# Binding a Phosphoesterase Edge: Worked Rounds at a Two-Helix Interface

The target is a phosphoesterase from Clostridia, and the binder is a 67-residue minibinder that lays two helices and the loop between them across it. The site poses a mixed chemical problem. Its strands offer a greasy patch (I145, M146, I148, L149), two aromatic residues (Y118, W123) and exposed backbone. Charges surround these: R2, K143 and K154 are positive, while E18, E25 and D139 are negative. A binder has to cover the grease, satisfy the polar groups and place its own charges opposite the right partners.

Target sequence: MRLLVLSDSHGRKNLLLEAVELHPEADAVIFLGDGERDIEFLKELHPEIKLYAVCGNCDFNSSLPPFLIEKFGGKTVYATHGHYESVKYSLAVLKQKVYNCSASIALYGHTHVHDTTYEDEVWYVNPGSVSTGKYAMVDITDKGIMPILCDLYK

Starting binder sequence: MSKLEQLVEALEEIMEEYDVSEEIQEEAVEQKKHQWEQQQKQGEFTDEEIYERFLEDFKKEMENKKQ

Predicted structure:
């Protein structure tokens, strides 16, 4: 199973679209906030995509949830924008929430700093900001999980 | 030569073909080394599996650099 993880598009809807169209093999697209209008544009062009989205701190009057807990490929995924968890300060609150739901994958944004970190049997993945060309793929297999940080602007 | 060293060499060769600046090449290599280290902490994939997967996605990124 392959997840396409994007965040913080901030009005750069064509970059969001480019990343999505580059990965037709993705089984789901997960958007971590700060671009609700951009994902509305994406849904109009690609209504067939299995899209999961949370609201960010810049998504005013959003109907999107503040976080998601979902199973993909038999793994529990906790997805959040990260502003409620204060991820710019530390990951401590995020780690507690991940522990409480026994997630194997934590997806967060907000910092615009792409990163992958494996800690205590959990993958913490920040795709960075798609507004600067950054995103992530997350492979979930029976053997394990492989997050891959990607960049449109190399 | 280790599999990680082979990956770094392959990435640098590709980036040189596309005229990527030395600064951006160093950043990309450092990021892939970090990702490699995190995969070693999980310890579920062979070095060959990690190599093939990282290189495949990197090639896809570079081939779609047309603007």
């Amino acid at each position: 199973m392959r997840l396409l993880v994007l965040s913080d598009s901030h009005g750069r809807k064509n970059l969001l679209l480019e990343a999505v169209e580059l990965h037709p093999e993705a089984d789901a697209v997960i958007f971590l906030g700060d671009g609700e209008r951009d994902i509305e544009f994406l849904k109009e062009l690609h209504p067939e995509i299995k899209l999961y989205a949370v609201c960010g701190n810049c998504d005013f009057n959003s109907s999107l949830p503040p976080f998601l807990i979902e199973k993909f490929g038999g793994k529990t995924v906790y997805a959040t924008h990260g502003h409620y968890e204060s991820v710019k300060y530390s990951l401590a609150v995020l780690k507690q929430k991940v522990y409480n739901c026994s997630a194997s994958i934590a997806l967060y944004g907000h910092t615009h700093v792409h990163d992958t970190t494996y800690e205590d049997e959990v993958w913490y993945v920040n795709p960075g900001s798609v507004s600067t060309g950054k995103y992530a793929m997350v492979d979930i297999t029976d053997k394990g999980i492989m997050p891959i940080l990607c960049d449109l602007y190399k | 030569m280790s599999k990680l060293e082979q990956l770094v060499e392959a990435l640098e060769e590709i980036m040189e073909e596309y005229d990527v600046s030395e600064e951006i090449q160093e950043e990309a290599v450092e990021q892939k080394k970090h990702q490699w280290e995190q995969q070693q902490k999980q310890g579920e994939f062979t070095d060959e599996e990690i190599y093939e997967r990282f290189l495949e996605d990197f090639k896809k990124e570079m081939e779609n650099k047309k603007q």

In the starting design, helix 2 of the binder runs past H114, Y118, W123 and L149. The loop sits by K143, and helix 3 crosses M146 and I148 on its way to R2, E25 and the target's last residues. Each round changes the current lead, and a variant replaces it only if it is predicted to bind better. Structures and outcomes alike are computed from models of the interface; none is measured by experiment.

## The strand-facing side of helix 2

Round 1 applies Q35N. In the starting design, binder Q35 sits mid-helix, hydrogen-bonds to the backbone of target L149 and rests against its side chain. Is predicted binding to the target diminished in the Q35N variant?

Result: Yes, it is predicted to be diminished. N35 hydrogen-bonds instead to T116 and to the backbone of P147, and contact with L149 is gone. Asparagine is the shorter amide, so it probably cannot keep the original partner. The lead is unchanged.

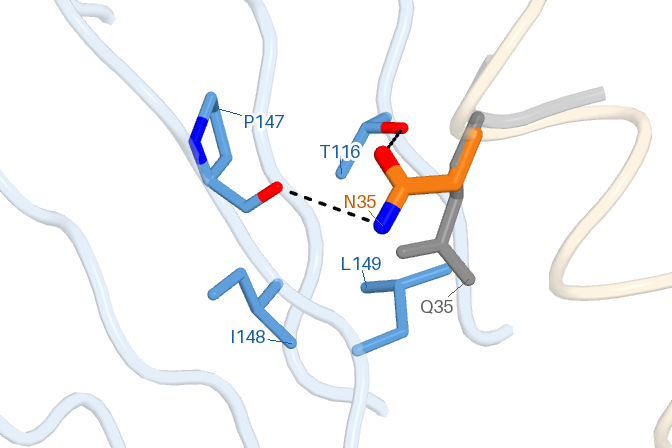
Q35N beside target residues T116, P147, I148 and L149; the old side chain is gray, the new one orange and the target's residues blue. Each close-up shows one of several predicted models, with close polar atoms joined by dashes; the discussion ignores those that don't recur across predictions.

Round 2 applies Q42D, near the end of helix 2. Binder Q42 lies against Y118 and W123, with hydrogen bonds to W123 and to the backbone of I145. Does the Q42D variant retain less predicted affinity than the current lead?

Result: No, it is predicted to hold more. D42 gives up the I145 backbone but hydrogen-bonds to both Y118 and W123 while still lying against them. A compact, charged acceptor probably suits this polar edge of the two aromatics. Q42D is carried forward.

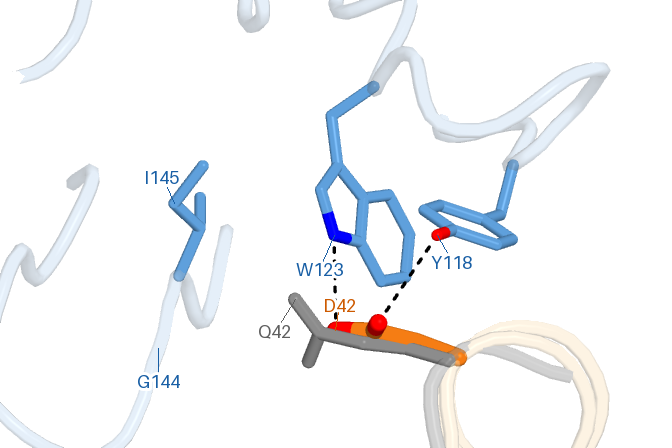
Q42D beside target residues Y118, W123, G144 and I145.

## The face of helix 3

Round 3 applies F54L. Binder F54 faces the target from helix 3 and covers M146 and I148. For the F54L variant, indicate the direction of any change in predicted binding.

Result: Sharply downward: predicted binding deteriorates by a large margin. L54 keeps no steady contact with the target. Leucine is still greasy but smaller and not aromatic, so it probably leaves M146 and I148 poorly covered. F54 stays.

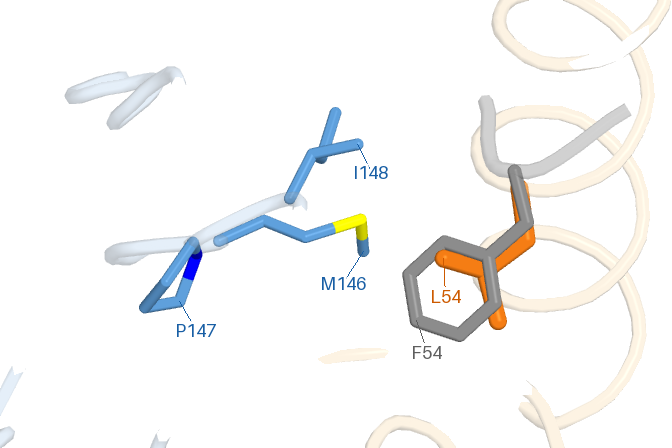
F54L beside target residues M146, P147 and I148.

Round 4 applies F58Y + E61D, further along helix 3. Binder F58 has only a marginal contact with Y153, whereas E61 lies against C150 and Y153. Is predicted binding diminished in the F58Y + E61D variant?

Result: Yes, it is predicted to be greatly diminished. Y58 now grazes K154, and D61 makes only faint contacts with H23, Y135 and C150. Nearby, K60 loses L22 and M62 loses Y153. The shorter acid at 61 may reach less of the target, but the two mutations cannot be separated here. The lead stands.

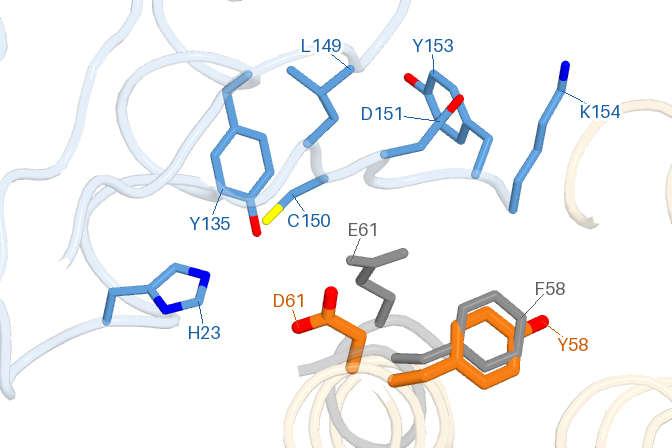
F58Y + E61D beside target residues H23, Y135, L149, C150, D151, Y153 and K154.

Round 5 applies R53Y. Binder R53 forms a salt bridge with D139 and lies over M146 and I148, although its positive charge is also close to that of R2. Does the R53Y variant retain less predicted affinity than the current lead?

Result: Yes, it is predicted to retain less. Y53 keeps a hydrogen bond to D139 and contact with M146, but loses I148 and the salt bridge. Removing the crowding with R2 apparently does not repay the loss of a positive partner for D139. R53 stays.

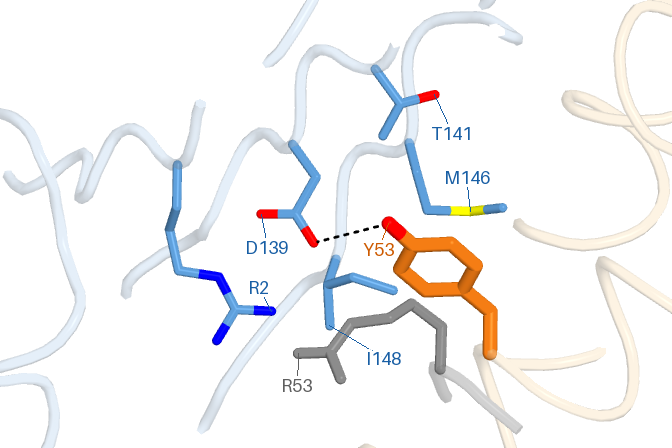
R53Y beside target residues R2, D139, T141, M146 and I148.

## The turn between the helices

Round 6 applies D42W + F45Y. In the lead, D42 hydrogen-bonds to Y118 and W123. F45, in the binder's loop, covers K143, G144, I145 and M146. For the D42W + F45Y variant, indicate the direction of any change in predicted binding.

Result: Downward, and by a large margin: predicted binding deteriorates. W42 touches only Y118 and has neither hydrogen bond. Y45 gains hydrogen bonds to T141 and the backbone of G144 but loses I145. The bulky, uncharged tryptophan probably fits the polar edge poorly, though F45Y may share the blame. Neither mutation is kept.

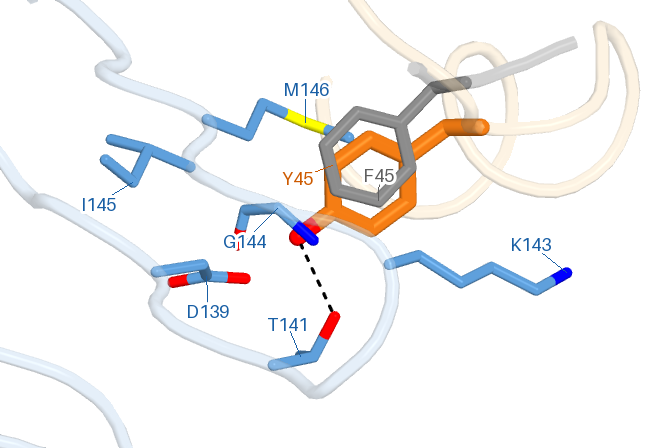
F45Y, from the D42W + F45Y variant, beside target residues D139, T141, K143, G144, I145 and M146.

Round 7 applies D42E + F45L, so the same two binder positions change again: the acid by the aromatics grows longer, and the loop's aromatic becomes a smaller greasy residue. Is predicted binding diminished in the D42E + F45L variant?

Result: Yes, it is predicted to be greatly diminished. E42 still meets Y118 and W123, hydrogen-bonding to W123 and the backbone of I145, much as glutamine does in the starting design. L45 touches only K143. The smaller side chain probably uncovers I145 and M146, but the pair is not resolved. D42 and F45 remain.

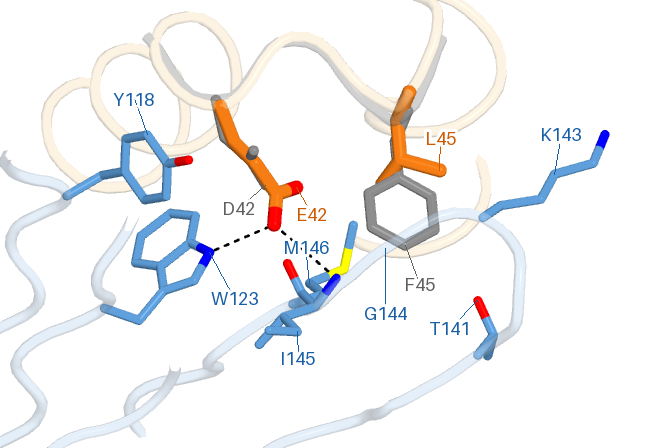
D42E + F45L beside target residues Y118, W123, T141, K143, G144, I145 and M146.

Round 8 applies F45E + K60R. F45 has the loop contacts already described. K60, on helix 3, lies against L22 and forms a salt bridge with E25, with R2's like charge nearby. Does the F45E + K60R variant retain less predicted affinity than the current lead?

Result: Yes, far less is predicted to be retained. The model does not place this variant reliably on the target, so its new contacts cannot be read. A charged residue in place of F45 would be expected to cover I145 and M146 poorly, but the contribution of K60R is unknown. The lead stands.

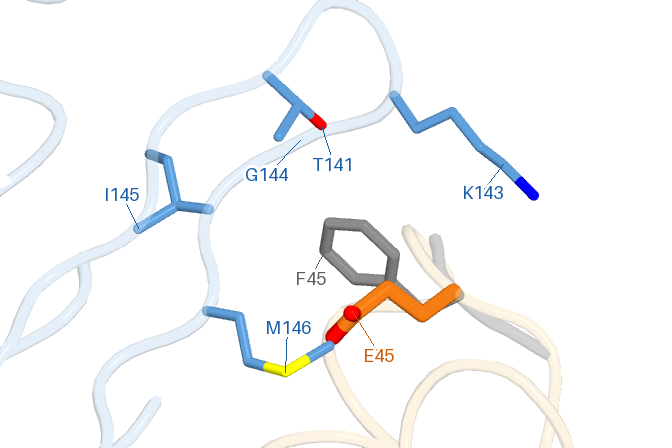
F45E, laid onto the earlier design's pose, beside target residues T141, K143, G144, I145 and M146.

## From Q35 to the end of helix 3

Round 9 applies Q35R + K60L. Q35 hydrogen-bonds to the backbone of L149 and touches its side chain; K60 pairs with E25 and lies against L22. For the Q35R + K60L variant, indicate the direction of any change in predicted binding.

Result: Strongly downward: predicted binding deteriorates. R35 hydrogen-bonds to the backbone of P147 and covers I148 and L149, yet L60 has no steady contact at all. An uncharged leucine cannot pair with E25, which probably accounts for part of the loss. The shares of the two mutations remain unknown, and both are dropped.

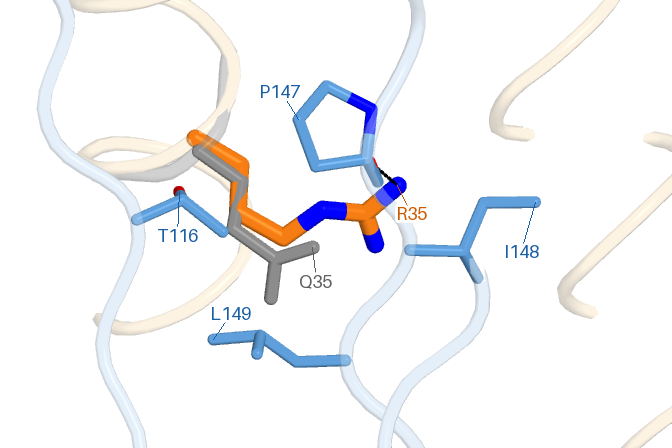
Q35R, from the Q35R + K60L variant, beside target residues T116, P147, I148 and L149.

Round 10 applies E61L. Binder E61 lies against C150 and Y153, near the target's C-terminal end. Is predicted binding diminished in the E61L variant?

Result: Yes, it is predicted to be diminished. L61 keeps C150 but not Y153, while K60 gains a hydrogen bond to the backbone of L22. Greater greasiness does not appear to make up for the lost contact and charge. E61 stays.

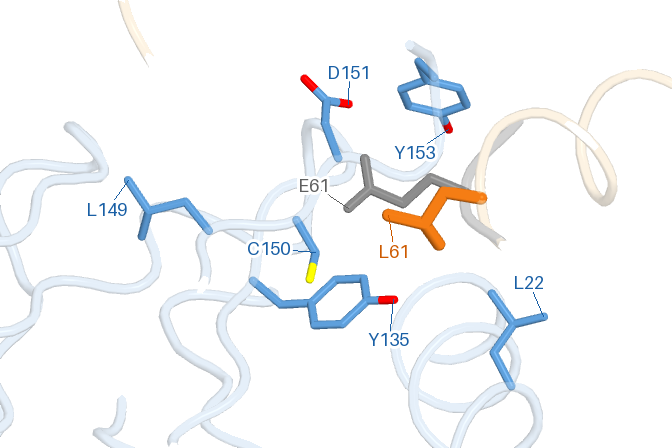
E61L beside target residues L22, Y135, L149, C150, D151 and Y153.

Round 11 applies E63I + N64H. Binder E63 has no steady target contact; N64 hydrogen-bonds to E18 and touches L22. Does the E63I + N64H variant retain less predicted affinity than the current lead?

Result: Yes, it is predicted to retain less. I63 still meets nothing, while H64 keeps both partners and also lies against E18. Around them, E61 and M62 shift from Y153 to K154. These contacts do not clearly explain the loss. The lead is unchanged.

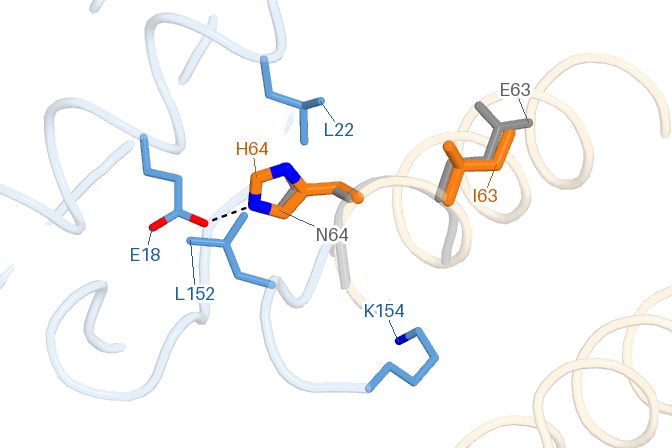
E63I + N64H beside target residues E18, L22, L152 and K154.

## The loop and the outer helix positions

Round 12 applies E44S + F58L. Binder E44, in the loop, makes faint contact with K143 and G144, and F58 makes faint contact with Y153. For the E44S + F58L variant, indicate the direction of any change in predicted binding.

Result: Upward: predicted binding improves. S44 hydrogen-bonds to the backbone of K143, while L58 still only grazes Y153. Elsewhere, E56 replaces D57 as the salt-bridge partner of R2, and K60 hydrogen-bonds to the backbone of L22. The small polar serine may suit the exposed backbone, but the gain belongs to the pair. Both mutations are carried forward, alongside Q42D.

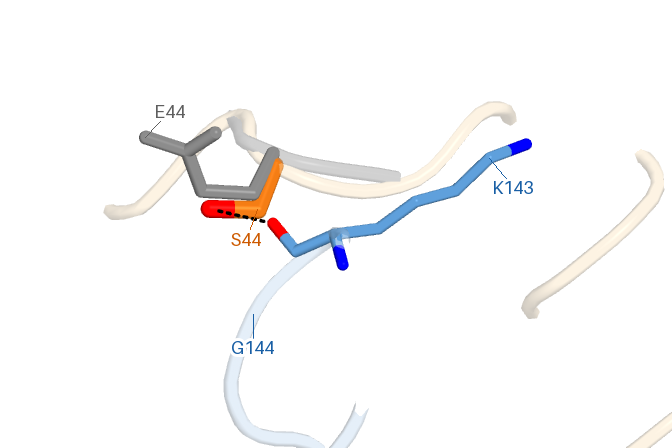
E44S, from the E44S + F58L variant, beside target residues K143 and G144.

Round 13 applies Q39A + N64H. Binder Q39, on helix 2, touches W123 and M146 and hydrogen-bonds to the backbone of I145. N64 again bonds to E18 and touches L22. Is predicted binding diminished in the Q39A + N64H variant?

Result: Yes, it is predicted to be diminished. A39 only skims W123, while H64 keeps E18 and L22. Alanine is too small and nonpolar to replace glutamine's hydrogen bond, a likely source of the loss, although this round alone does not isolate it. The lead stands.

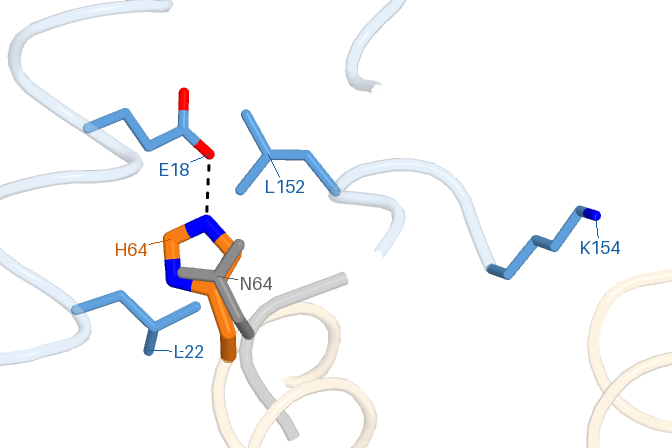
N64H, from the Q39A + N64H variant, beside target residues E18, L22, L152 and K154.

Round 14 applies A28V + E63I. Binder A28, early in helix 2, has a marginal contact with Y153, and E63 has no steady contact. Does the A28V + E63I variant retain less predicted affinity than the current lead?

Result: No, it is predicted to retain about the same. V28 is as marginal as alanine, and I63 still meets nothing. Little changes at the interface, which fits the level outcome. The lead is kept.

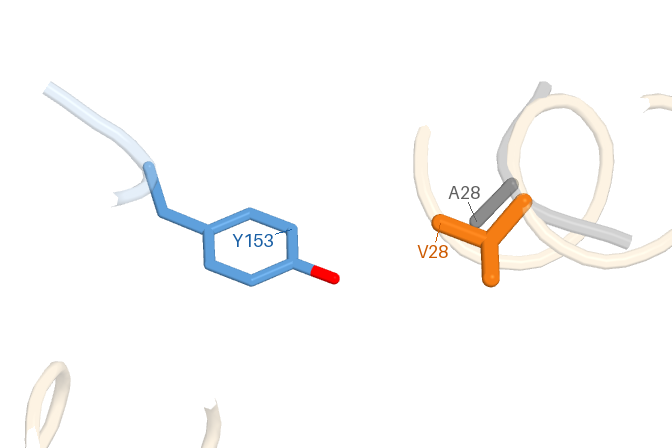
A28V, from the A28V + E63I variant, beside target residue Y153.

Round 15 applies D57I + K65L, both on helix 3. Binder D57 lies against I148, and K65 lies against Y153. For the D57I + K65L variant, indicate the direction of any change in predicted binding.

Result: Downward: predicted binding deteriorates. I57 covers I148 and C150, and L65 covers Y153 and K154, so both touch more of the target than before. However, E56 loses its salt bridge with R2, and E61 loses Y153. Extra greasy contact probably does not repay the lost charge pairing. Both mutations are dropped.

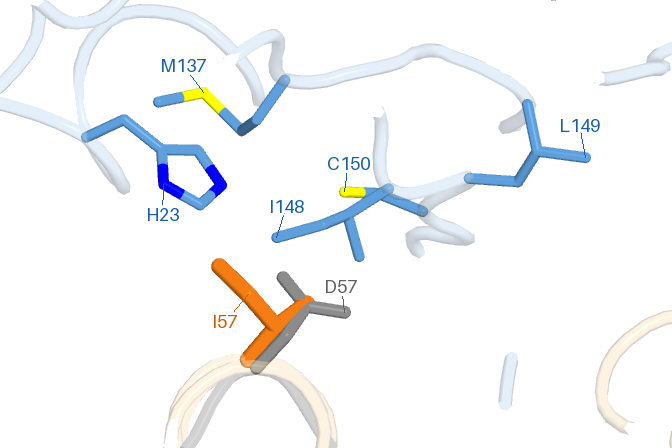
D57I, from the D57I + K65L variant, beside target residues H23, M137, I148, L149 and C150.

## Helix 2 near L149 and H114, and the tip of helix 3

Round 16 applies Q35E. Binder Q35 still hydrogen-bonds to the backbone of L149 and touches its side chain. Is predicted binding diminished in the Q35E variant?

Result: Yes, it is predicted to be diminished. E35 shows the same two contacts as glutamine, so its own contacts do not explain the drop. The added negative charge may be unwelcome here, but that is only an inference. Q35 stays.

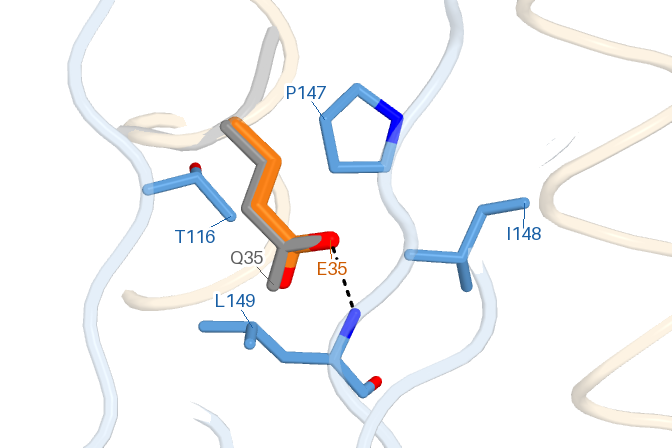
Q35E beside target residues T116, P147, I148 and L149.

Round 17 applies N64H alone. Binder N64 hydrogen-bonds to E18 and touches L22. Does the N64H variant retain less predicted affinity than the current lead?

Result: No, it is predicted to retain about the same. H64 keeps both contacts and adds one against E18, with no visible benefit. Because histidine alone is neutral against this same lead, the loss in round 13 most likely comes from Q39A. The lead keeps N64.

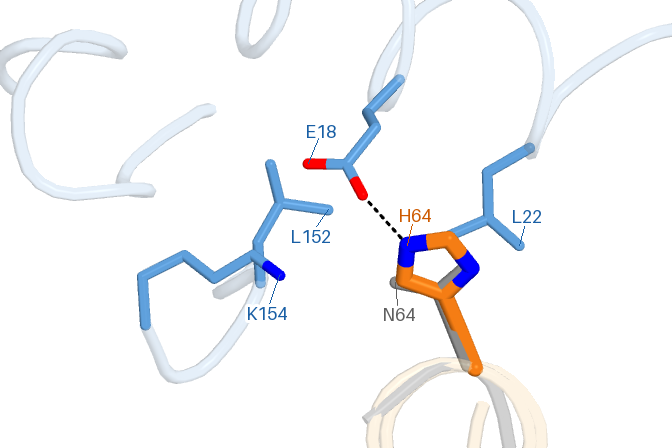
N64H beside target residues E18, L22, L152 and K154.

Round 18 applies Q31S. Binder Q31 hydrogen-bonds to H114 and lies against H114 and L149. For the Q31S variant, indicate the direction of any change in predicted binding.

Result: No directional change is predicted. S31 loses the hydrogen bond and only brushes H114 and L149. Serine is smaller, yet the loss of contact costs nothing visible, so this edge contact seems expendable. The lead is unchanged.

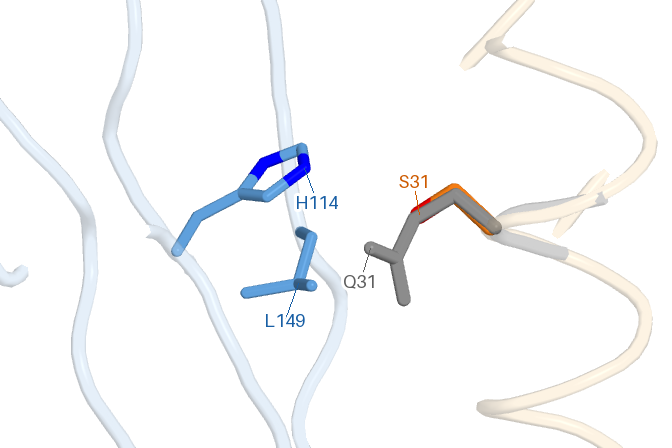
Q31S beside target residues H114 and L149.

The best design overall is therefore the lead from round 12, which carries Q42D + E44S + F58L. It is predicted to bind far better than the starting design, and its modelled interface is confident.

Final binder sequence: MSKLEQLVEALEEIMEEYDVSEEIQEEAVEQKKHQWEQQQKDGSFTDEEIYERFLEDLKKEMENKKQ

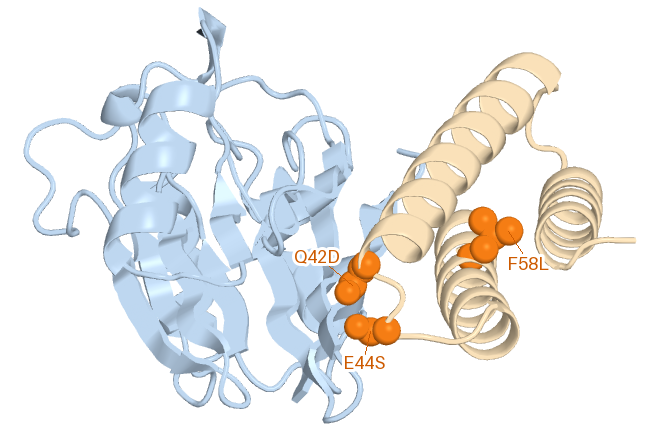
The whole final complex, with the target in pale blue, the binder in pale orange and the side chains that differ from the start as orange spheres.

## What this target wants from a binder

The predictions favor a large aromatic at the center of helix 3. F54 covers M146 and I148, and leucine alone there is costly. F45 appears to do a similar job over I145 and M146 from the loop. Tyrosine, leucine and glutamate there all appear in much weaker variants, though always alongside a second mutation.

Helix 2 needs polar side chains of the right length. At 35, glutamine is favored over asparagine and glutamate, each tested alone; arginine was tested only with K60L. At 39, glutamine reaches the backbone of I145, and alanine probably gives that up. At 42, aspartate beats glutamine beside Y118 and W123, while glutamate and tryptophan appear only in weaker pairs.

Charges should face their opposites. R53 answers D139, and tyrosine is a poorer substitute. K60 answers E25, and both variants that change it are much weaker, again in pairs. An acid near R2 seems worth keeping. E61 is favored over leucine by C150 and Y153, and aspartate there fares badly in a pair.

Some positions are forgiving: 31 accepts serine and 64 accepts histidine with little predicted change, and A28V + E63I is neutral together. Serine at 44 and leucine at 58 arrive as a successful pair, so their separate worth is unknown.

What to avoid follows from this: shrinking the aromatics that cover the greasy patch, trading paired charges for grease, and assuming that more contact means tighter predicted binding.